# Mutating a minibinder against a Brassicaceae ribonuclease H-like protein

The target is a polynucleotidyl transferase of the ribonuclease H-like superfamily, from Brassicaceae.

Target sequence: MSTSTVETGYGGRIRVTVARNDRDITSEVRTFLCNKENANKIIGLDTERSVVGGDSEYPPESKLVILELSDGQNCLIIPLPYVQGNKLPVSLTNFLNLPDFTFTGVGINKALKMLKSECGLTCKNAVDIGPSSPIYEDWDNDSLTEDQINLAAANAYLAFKVGNLIREAMY

Starting minibinder: PNPLQILTNFLLSPDLQAGKRDVMAAMKEMSRAEQEQMERNIEKILRQARKQQDEPRDREIVPVLEELLAEVRRYLA

This is the structural model for those sequences.
């Protein structure tokens, strides 16, 4: 389990965990569930995409390389494709479908389509707070840099912060 | 885009004063009912932002939201 503290650039400091196995993912999901500072039960959700593959015969395609989640104090980063087992743990799937949490994100509707297609993940209560996210080149999920991790954490935190600010206006 | 989307674009903007001008321009193209909903949404967001003023971004946002709310109210008066 790799844990660090990141200054998000949006005014928050968060504890970031890069999780590559079921135990670490489940542990961080429990942290999200128990966070009393997240009174509104908002989770920022974002993904990072990279152009991979392609040659003179086949066009390159974008694929998910990170799923990131934040509750304002913590960030869970999951490199994709997931290397332990063939499927992400049920603890994550159940969390994403809890009725009392709301998942907010920039371009979250597109991210969730890709998460379903590539990972089999669904999310019940999502609110899209803006269009489009950048697509990167040459990201390798096995060797994410500190800058890439910090960027992903900041994006998840921003998604949380905006979702939390607009909560009363969502409904 | 709907009234809430316009406000989330403002909240995501790196230049809050430019974002405020964009909100006002967009609001003027809305129906009166949508404009009144925009005012109520700004009030709700401002209330939440004031609760969170121990964060630097929220301290930056609050005065701009106050200016925006005043402009919207003046327009609707």
């Amino acid at each position: 389990m790799s844990t660090s503290t990141v200054e998000t650039g949006y005014g928050g400091r968060i504890r970031v965990t890069v999780a590559r196995n079921d135990r670490d993912i489940t542990s961080e999901v429990r942290t999200f569930l128990c966070n009393k500072e997240n009174a509104n039960k908002i989770i920022g959700l974002d993904t990072e995409r990279s152009v991979v593959g392609g040659d003179s015969e086949y066009p390159p395609e974008s694929k998910l390389v990170i799923l990131e989640l934040s509750d304002g104090q913590n960030c869970l980063i999951i490199p994709l494709p997931y290397v332990q087992g063939n499927k992400l743990p049920v603890s994550l799937t159940n969390f994403l479908n809890l009725p009392d949490f709301t998942f907010t994100g920039v371009g979250i509707n597109k991210a969730l389509k890709m998460l379903k297609s590539e990972c089999g993940l669904t999310c019940k209560n999502a609110v899209d707070i803006g269009p489009s996210s950048p697509i990167y080149e040459d990201w390798d999920n096995d060797s994410l840099t500190e800058d890439q991790i910090n960027l992903a954490a900041a994006n998840a935190y921003l998604a949380f912060k905006v979702g939390n600010l607009i909560r009363e206006a969502m409904y | 885009p709907n009234p809430l989307q316009i406000l989330t674009n403002f909240l995501l903007s790196p230049d809050l004063q430019a974002g405020k001008r964009d909100v006002m321009a967009a609001m003027k193209e809305m129906s009166r009912a949508e404009q009144e909903q925009m005012e109520r949404n700004i009030e709700k967001i401002l209330r939440q932002a004031r609760k969170q003023q121990d964060e630097p971004r929220d301290r930056e946002i609050v005065p701009v939201l106050e200016e925006l709310l005043a402009e919207v109210r003046r327009y609707l008066a």

Every structure and binding outcome here is computed, and none is measured.

## Round 1: K44F and Q48S

With K44F and Q48S in binder helix 3, predicted affinity falls sharply from that of the starting design, which remains the reference. Binder K44 lies against target E168 and A169, and Q48 against target L165, but the mutant cannot be placed reliably. Removing a positive charge beside E168 or shortening the side chain over L165 could each be responsible.

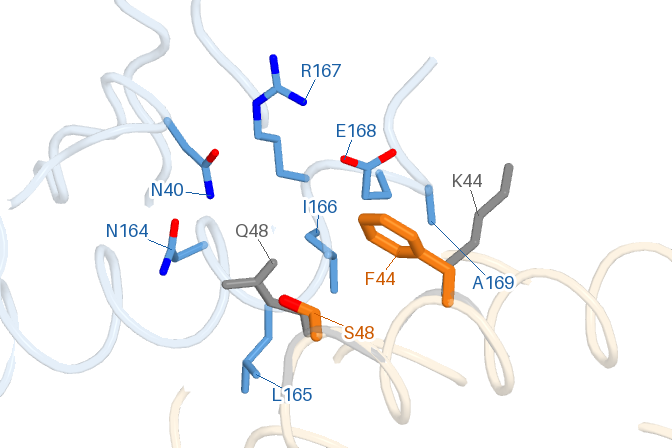
K44F and Q48S overlaid on the reference pose near target L165, E168 and A169, with old side chains gray, new ones orange and target residues blue. Throughout, dashed lines are the polar contacts of just the one model drawn; the text follows the consensus of the predictions, so the two can differ.

## Round 2: A49M and E55Y

A49M in helix 3 and E55Y in the following loop make the binder far less likely to bind, by the model. Binder A49 only grazes target L165, as E55 does target G11, Y157 and K161. The mutant has no dependable binding mode, perhaps from crowding or from losing a negative charge near K161.

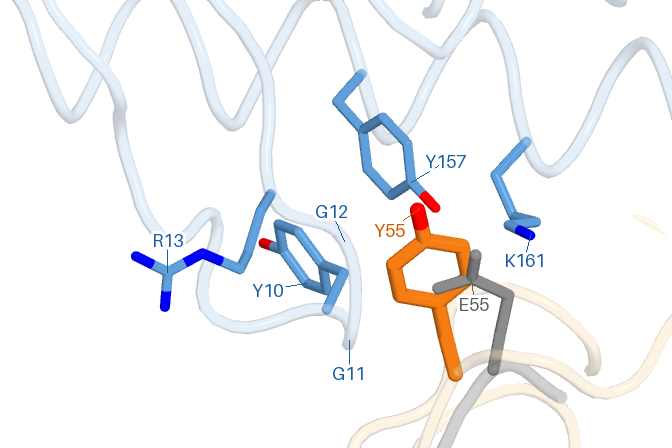
E55Y overlaid on the reference pose, with target G11, Y157 and K161.

## Round 3: N41H and I45F

Pairing N41H with I45F in helix 3 decreases predicted affinity greatly. In the reference, binder N41 meets target A169 and I45 rests on target L165 and I166; the mutant's placement is uncertain. A phenyl ring may be too bulky for the isoleucine's site, though this round cannot separate the mutations.

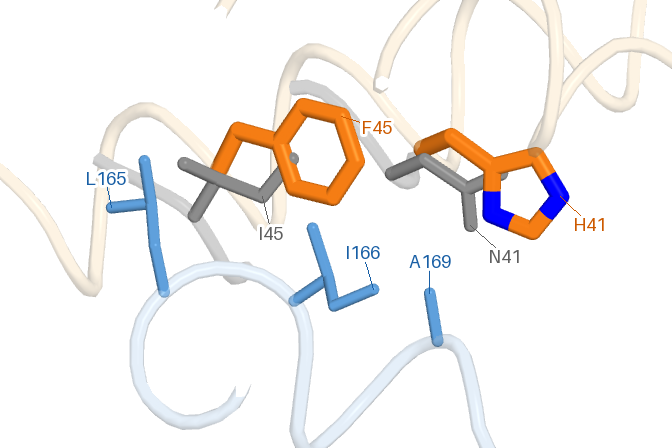
I45F and N41H with target L165, I166 and A169.

## Round 4: L12E

L12E, in helix 1, brings a steep fall in predicted affinity. The leucine occupies a hydrophobic patch formed by target V106, L158 and V162, and with glutamate the model settles on no clear complex. Burying a carboxylate there probably costs it its water without supplying a polar partner.

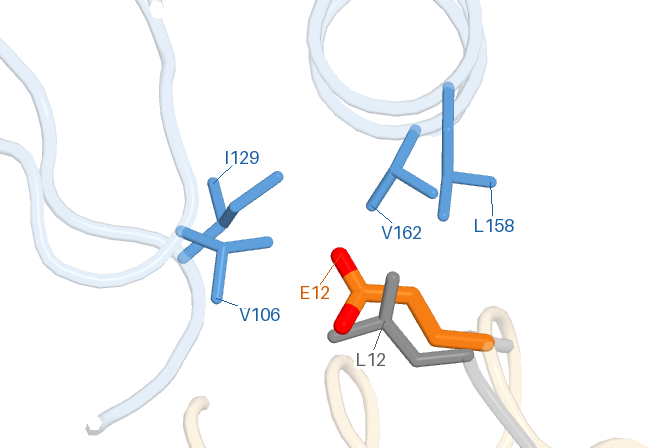
L12E superimposed on the reference pose, among target V106, L158 and V162.

## Round 5: L4E

After L4E, near the start of helix 1, the model finds binding much less likely. Binder L4 covers target I166 and A169, whereas the glutamate variant has no trustworthy pose. These nonpolar neighbors appear to offer a charged side chain nothing in return for burial.

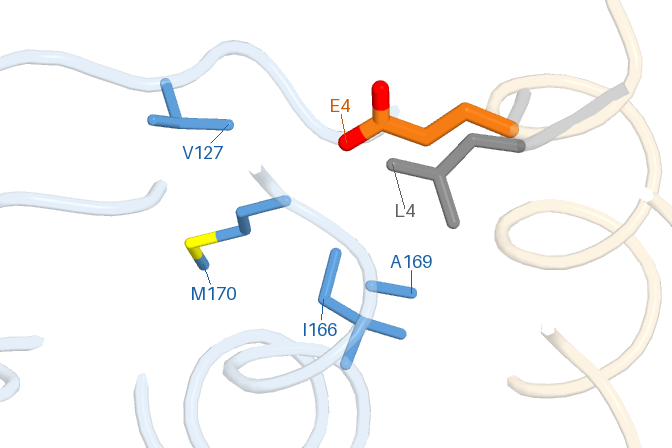
L4E overlaid on the reference pose, beside target I166, A169 and M170.

## Round 6: L12R and Q48L

L12R and Q48L together cause a large decrease in predicted affinity. Binder L12's contacts with target V106, L158 and V162, and Q48's with target L165, give way to an uncertain pose. Given round 4, a charge at position 12 is a plausible cause, but Q48L may contribute.

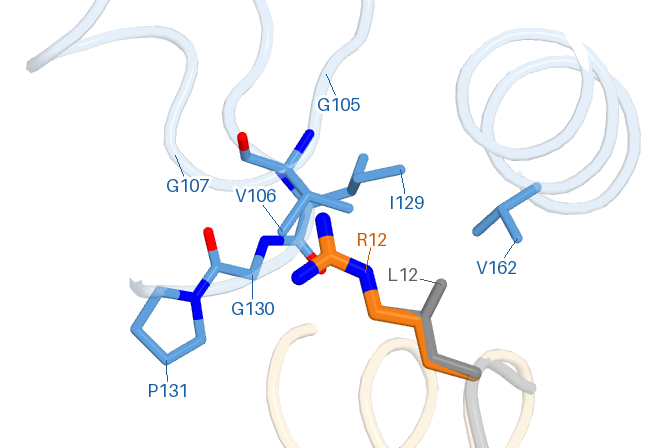
L12R superimposed on the reference pose, near target V106, I129 and V162.

## Round 7: L4Y

With L4Y, predicted affinity falls far below the reference. The leucine's fit against target I166 and A169 has no reliable counterpart in the mutant. Tyrosine keeps plenty of nonpolar surface, so its larger, flat ring or its hydroxyl may be what suits this site poorly.

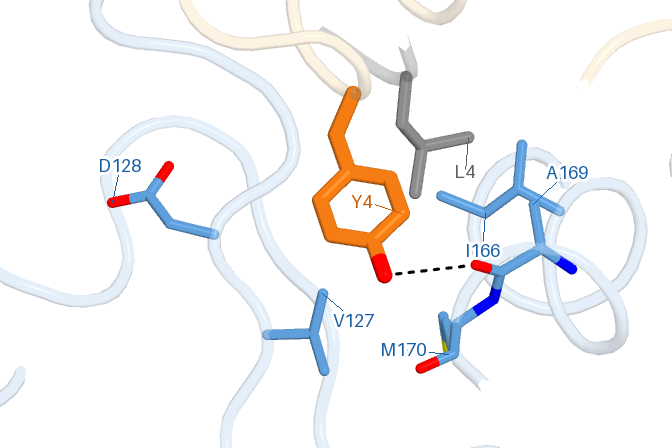
L4Y with target V127, D128, I166, A169 and M170.

## Round 8: N41H

N41H alone increases predicted affinity, and this design becomes the reference. Histidine meets target A169 as asparagine does, possibly offering it a broader surface. Elsewhere, binder R47 gains a salt bridge to target E168, while binder T8 loses its hydrogen bond to the target I129 backbone and its contacts with V162 and I166. The result points to I45F, alone or in combination, as the problem in round 3.

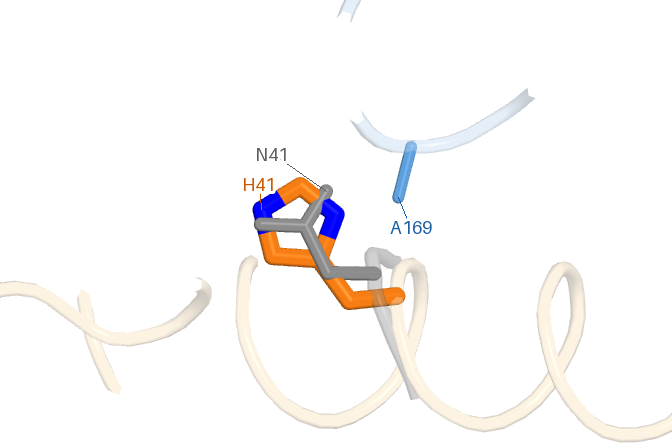
N41H beside target A169.

## Round 9: P63T

Adding P63T in helix 4 makes binding more likely, by the model, and the reference now carries it along with N41H. Neither residue at position 63 touches the target consistently. Binder E55 gains contact with target G11, and binder Q52 loses its hydrogen bond to target N164. Replacing proline may regularize the helix, but the contacts do not clearly explain the gain.

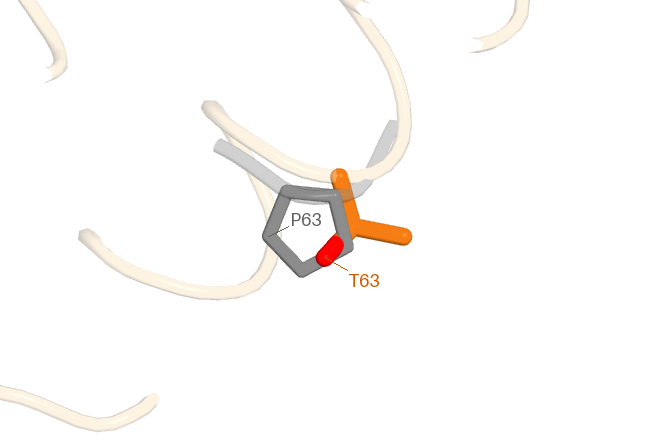
P63T, with no target residue near enough to draw.

## Round 10: L4V and R57P

When L4V is combined with R57P in helix 4, predicted affinity decreases. Binder V4 keeps target A169 but no longer reaches I166, and binder K44 loses its contact with A169. P57 retains arginine's contact with target Y10 and adds G11. The lost contacts suggest that valine is too short, although the pair alone cannot establish this.

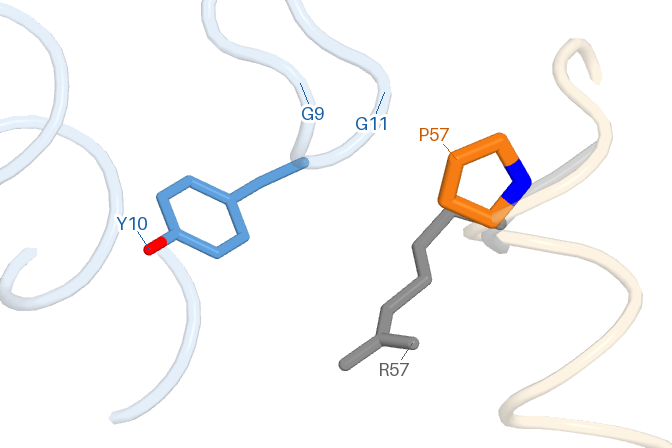
R57P next to target G9, Y10 and G11.

## Round 11: L11P

L11P leaves the design far less likely to bind, by the model. Binder L11 sits against target V162 and L165, and the proline variant cannot be positioned with confidence. Proline has less nonpolar reach and lacks a backbone NH, so it probably both removes these contacts and distorts helix 1.

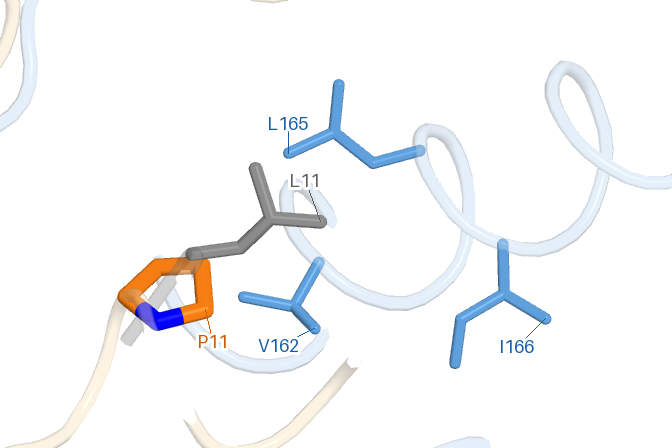
L11P with target V162, L165 and I166.

## Round 12: I42V

I42V, in helix 3, leaves predicted affinity essentially unchanged, and the reference keeps I42. Neither side chain makes lasting contact with the target, which may be why trimming one carbon matters so little.

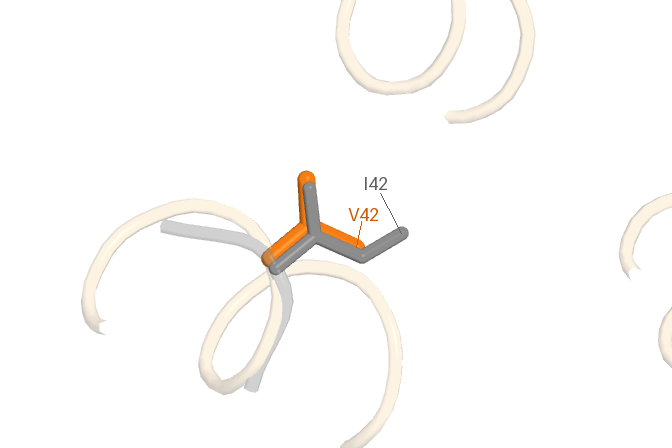
I42V, with no target residue within drawing range.

## Round 13: L4V

With L4V by itself, predicted affinity falls steeply. As in round 10, valine holds target A169 but loses I166, and binder K44 comes away from A169. Leucine's extra reach appears important, and valine is also less favorable in a helix. The milder fall in round 10 suggests that R57P partly compensates when V4 is present.

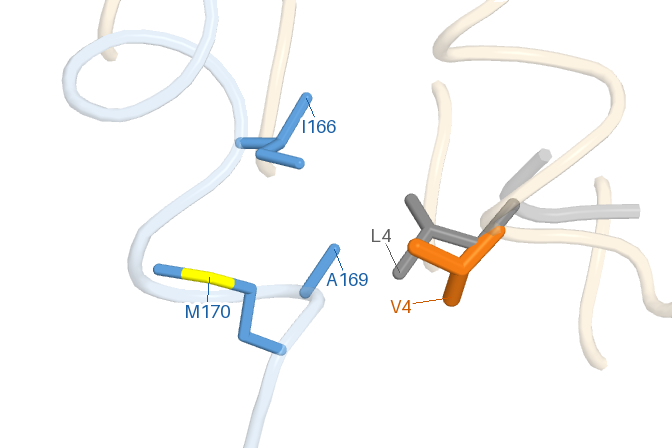
L4V beside target I166, A169 and M170.

## Round 14: T8I and D58N

T8I in helix 1 and D58N in helix 4 bring a rise in predicted affinity, and both enter the reference. Where binder T8 touches only target I129, I8 also reaches I166. N58 forms a hydrogen bond to target K161 in place of the aspartate's salt bridge. Binder Q48 also gains hydrogen bonds to target N40 and E168 and settles against E168. A fully nonpolar side chain plausibly suits the space between the target isoleucines, but neither mutation is tested alone.

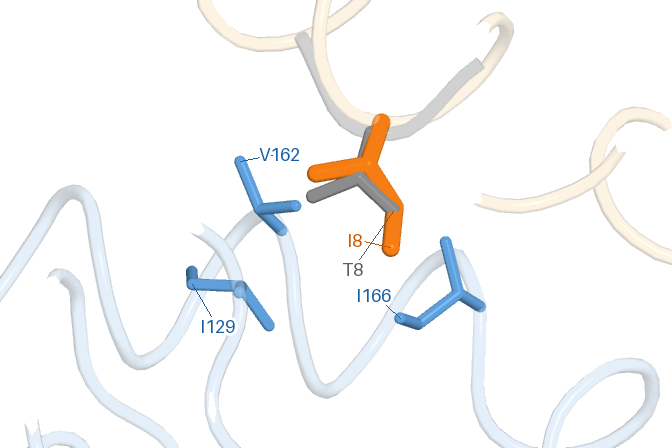
T8I among target I129, V162 and I166.

## Round 15: L12V

L12V decreases predicted affinity. Leucine spans target L158 and V162 in the current reference, while valine reaches only L158. Binder I8 picks up V162, but binder L11 loses it, and binder Q52 leaves target L165. Hydrophobicity without enough length seems insufficient here.

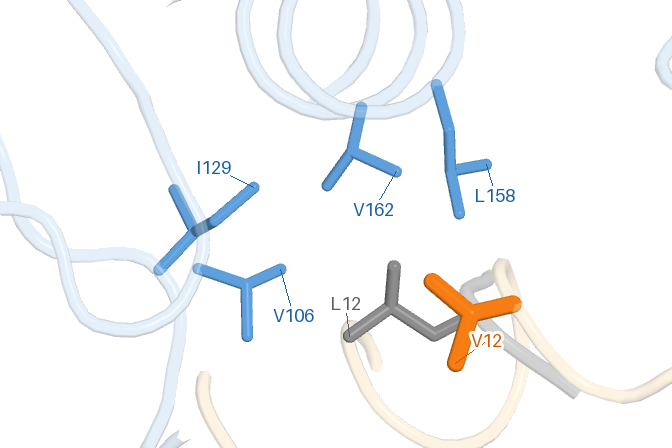
L12V with target V106, I129, L158 and V162.

## Round 16: L12Q

L12Q makes binding less likely, by the model. In place of leucine's steady contact with target L158 and V162, glutamine only brushes these residues, V106 and I129. Binder Q52 again loses target L165. Glutamine is long enough, so its polar amide is the likely mismatch with this patch.

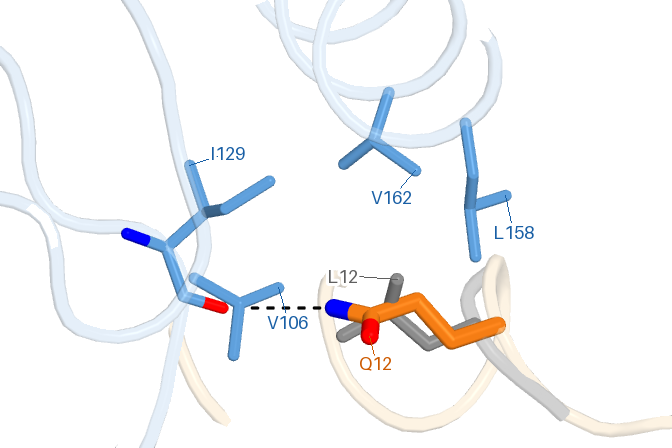
L12Q near target V106, I129, L158 and V162.

## Round 17: N2D

With N2D in the binder's N-terminal loop, predicted affinity stays about level, and the mutation is not kept. Neither residue engages the target steadily. Binder Q48 loses its interactions with target E168, binder Q52 loses target L165, and binder E55 approaches the like charge of target E7. These shifts look unfavorable and do not explain the level result.

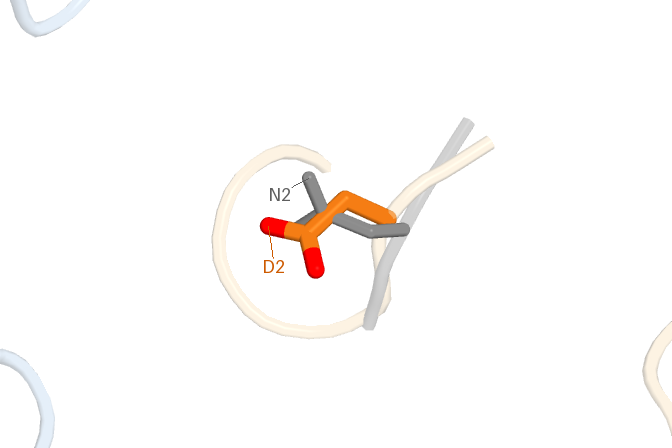
N2D, with no target residue close enough to show.

## Round 18: L11V and Q48M

Under L11V and Q48M, predicted affinity falls sharply. In the reference, binder L11 lies on target V162 and L165, while Q48 rests against target L165 and E168 and hydrogen-bonds to N40 and E168. The mutant yields no convincing complex. Valine has less reach and methionine cannot reproduce the amide's hydrogen bonds, so either could be the cause.

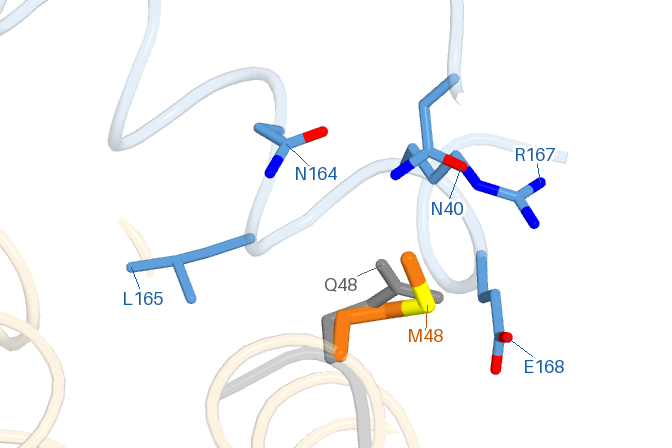
Q48M overlaid on the reference pose, with target N40, L165 and E168.

## The resulting design

The best design is the round 14 reference, carrying T8I, N41H, D58N and P63T. Its predicted affinity is far above that of the start, and its interface is modelled with confidence.

Final sequence: PNPLQILINFLLSPDLQAGKRDVMAAMKEMSRAEQEQMERHIEKILRQARKQQDEPRNREIVTVLEELLAEVRRYLA

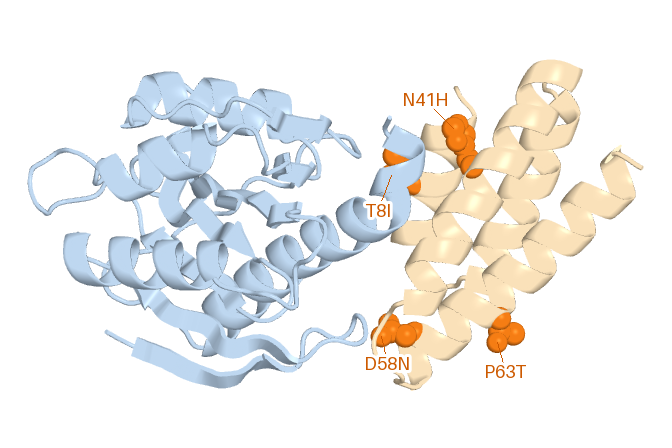
The whole final complex, with the target pale blue, the binder pale orange and side chains that differ from the start as orange spheres.

## What this target wants from a binder

The predictions favor a nonpolar face over target I129, L158, V162, L165, I166 and A169, supplied by binder L4, I8, L11, L12 and I45. Leucine beats every alternative tried at positions 4, 11 and 12, apparently by combining reach, hydrophobicity and a good fit to the helix. Isoleucine at position 8 is favored together with N58.

Around that face, the modelled interface uses polar side chains. Binder K44, R47 and Q48 gather at target E168, where R47 forms a salt bridge, and Q48 also hydrogen-bonds to target N40. Binder Q5 hydrogen-bonds to the target I129 backbone, and binder N58 to target K161. Histidine is preferred to asparagine at position 41, beside target A169, and threonine to proline at position 63, away from the interface.

The predictions disfavor charged, polar or shorter side chains at positions 4 and 12, tyrosine at position 4, and proline at position 11. Replacing K44, I45 or Q48, or enlarging A49 and E55, also accompanies large falls in predicted affinity, though that evidence comes only from paired mutations.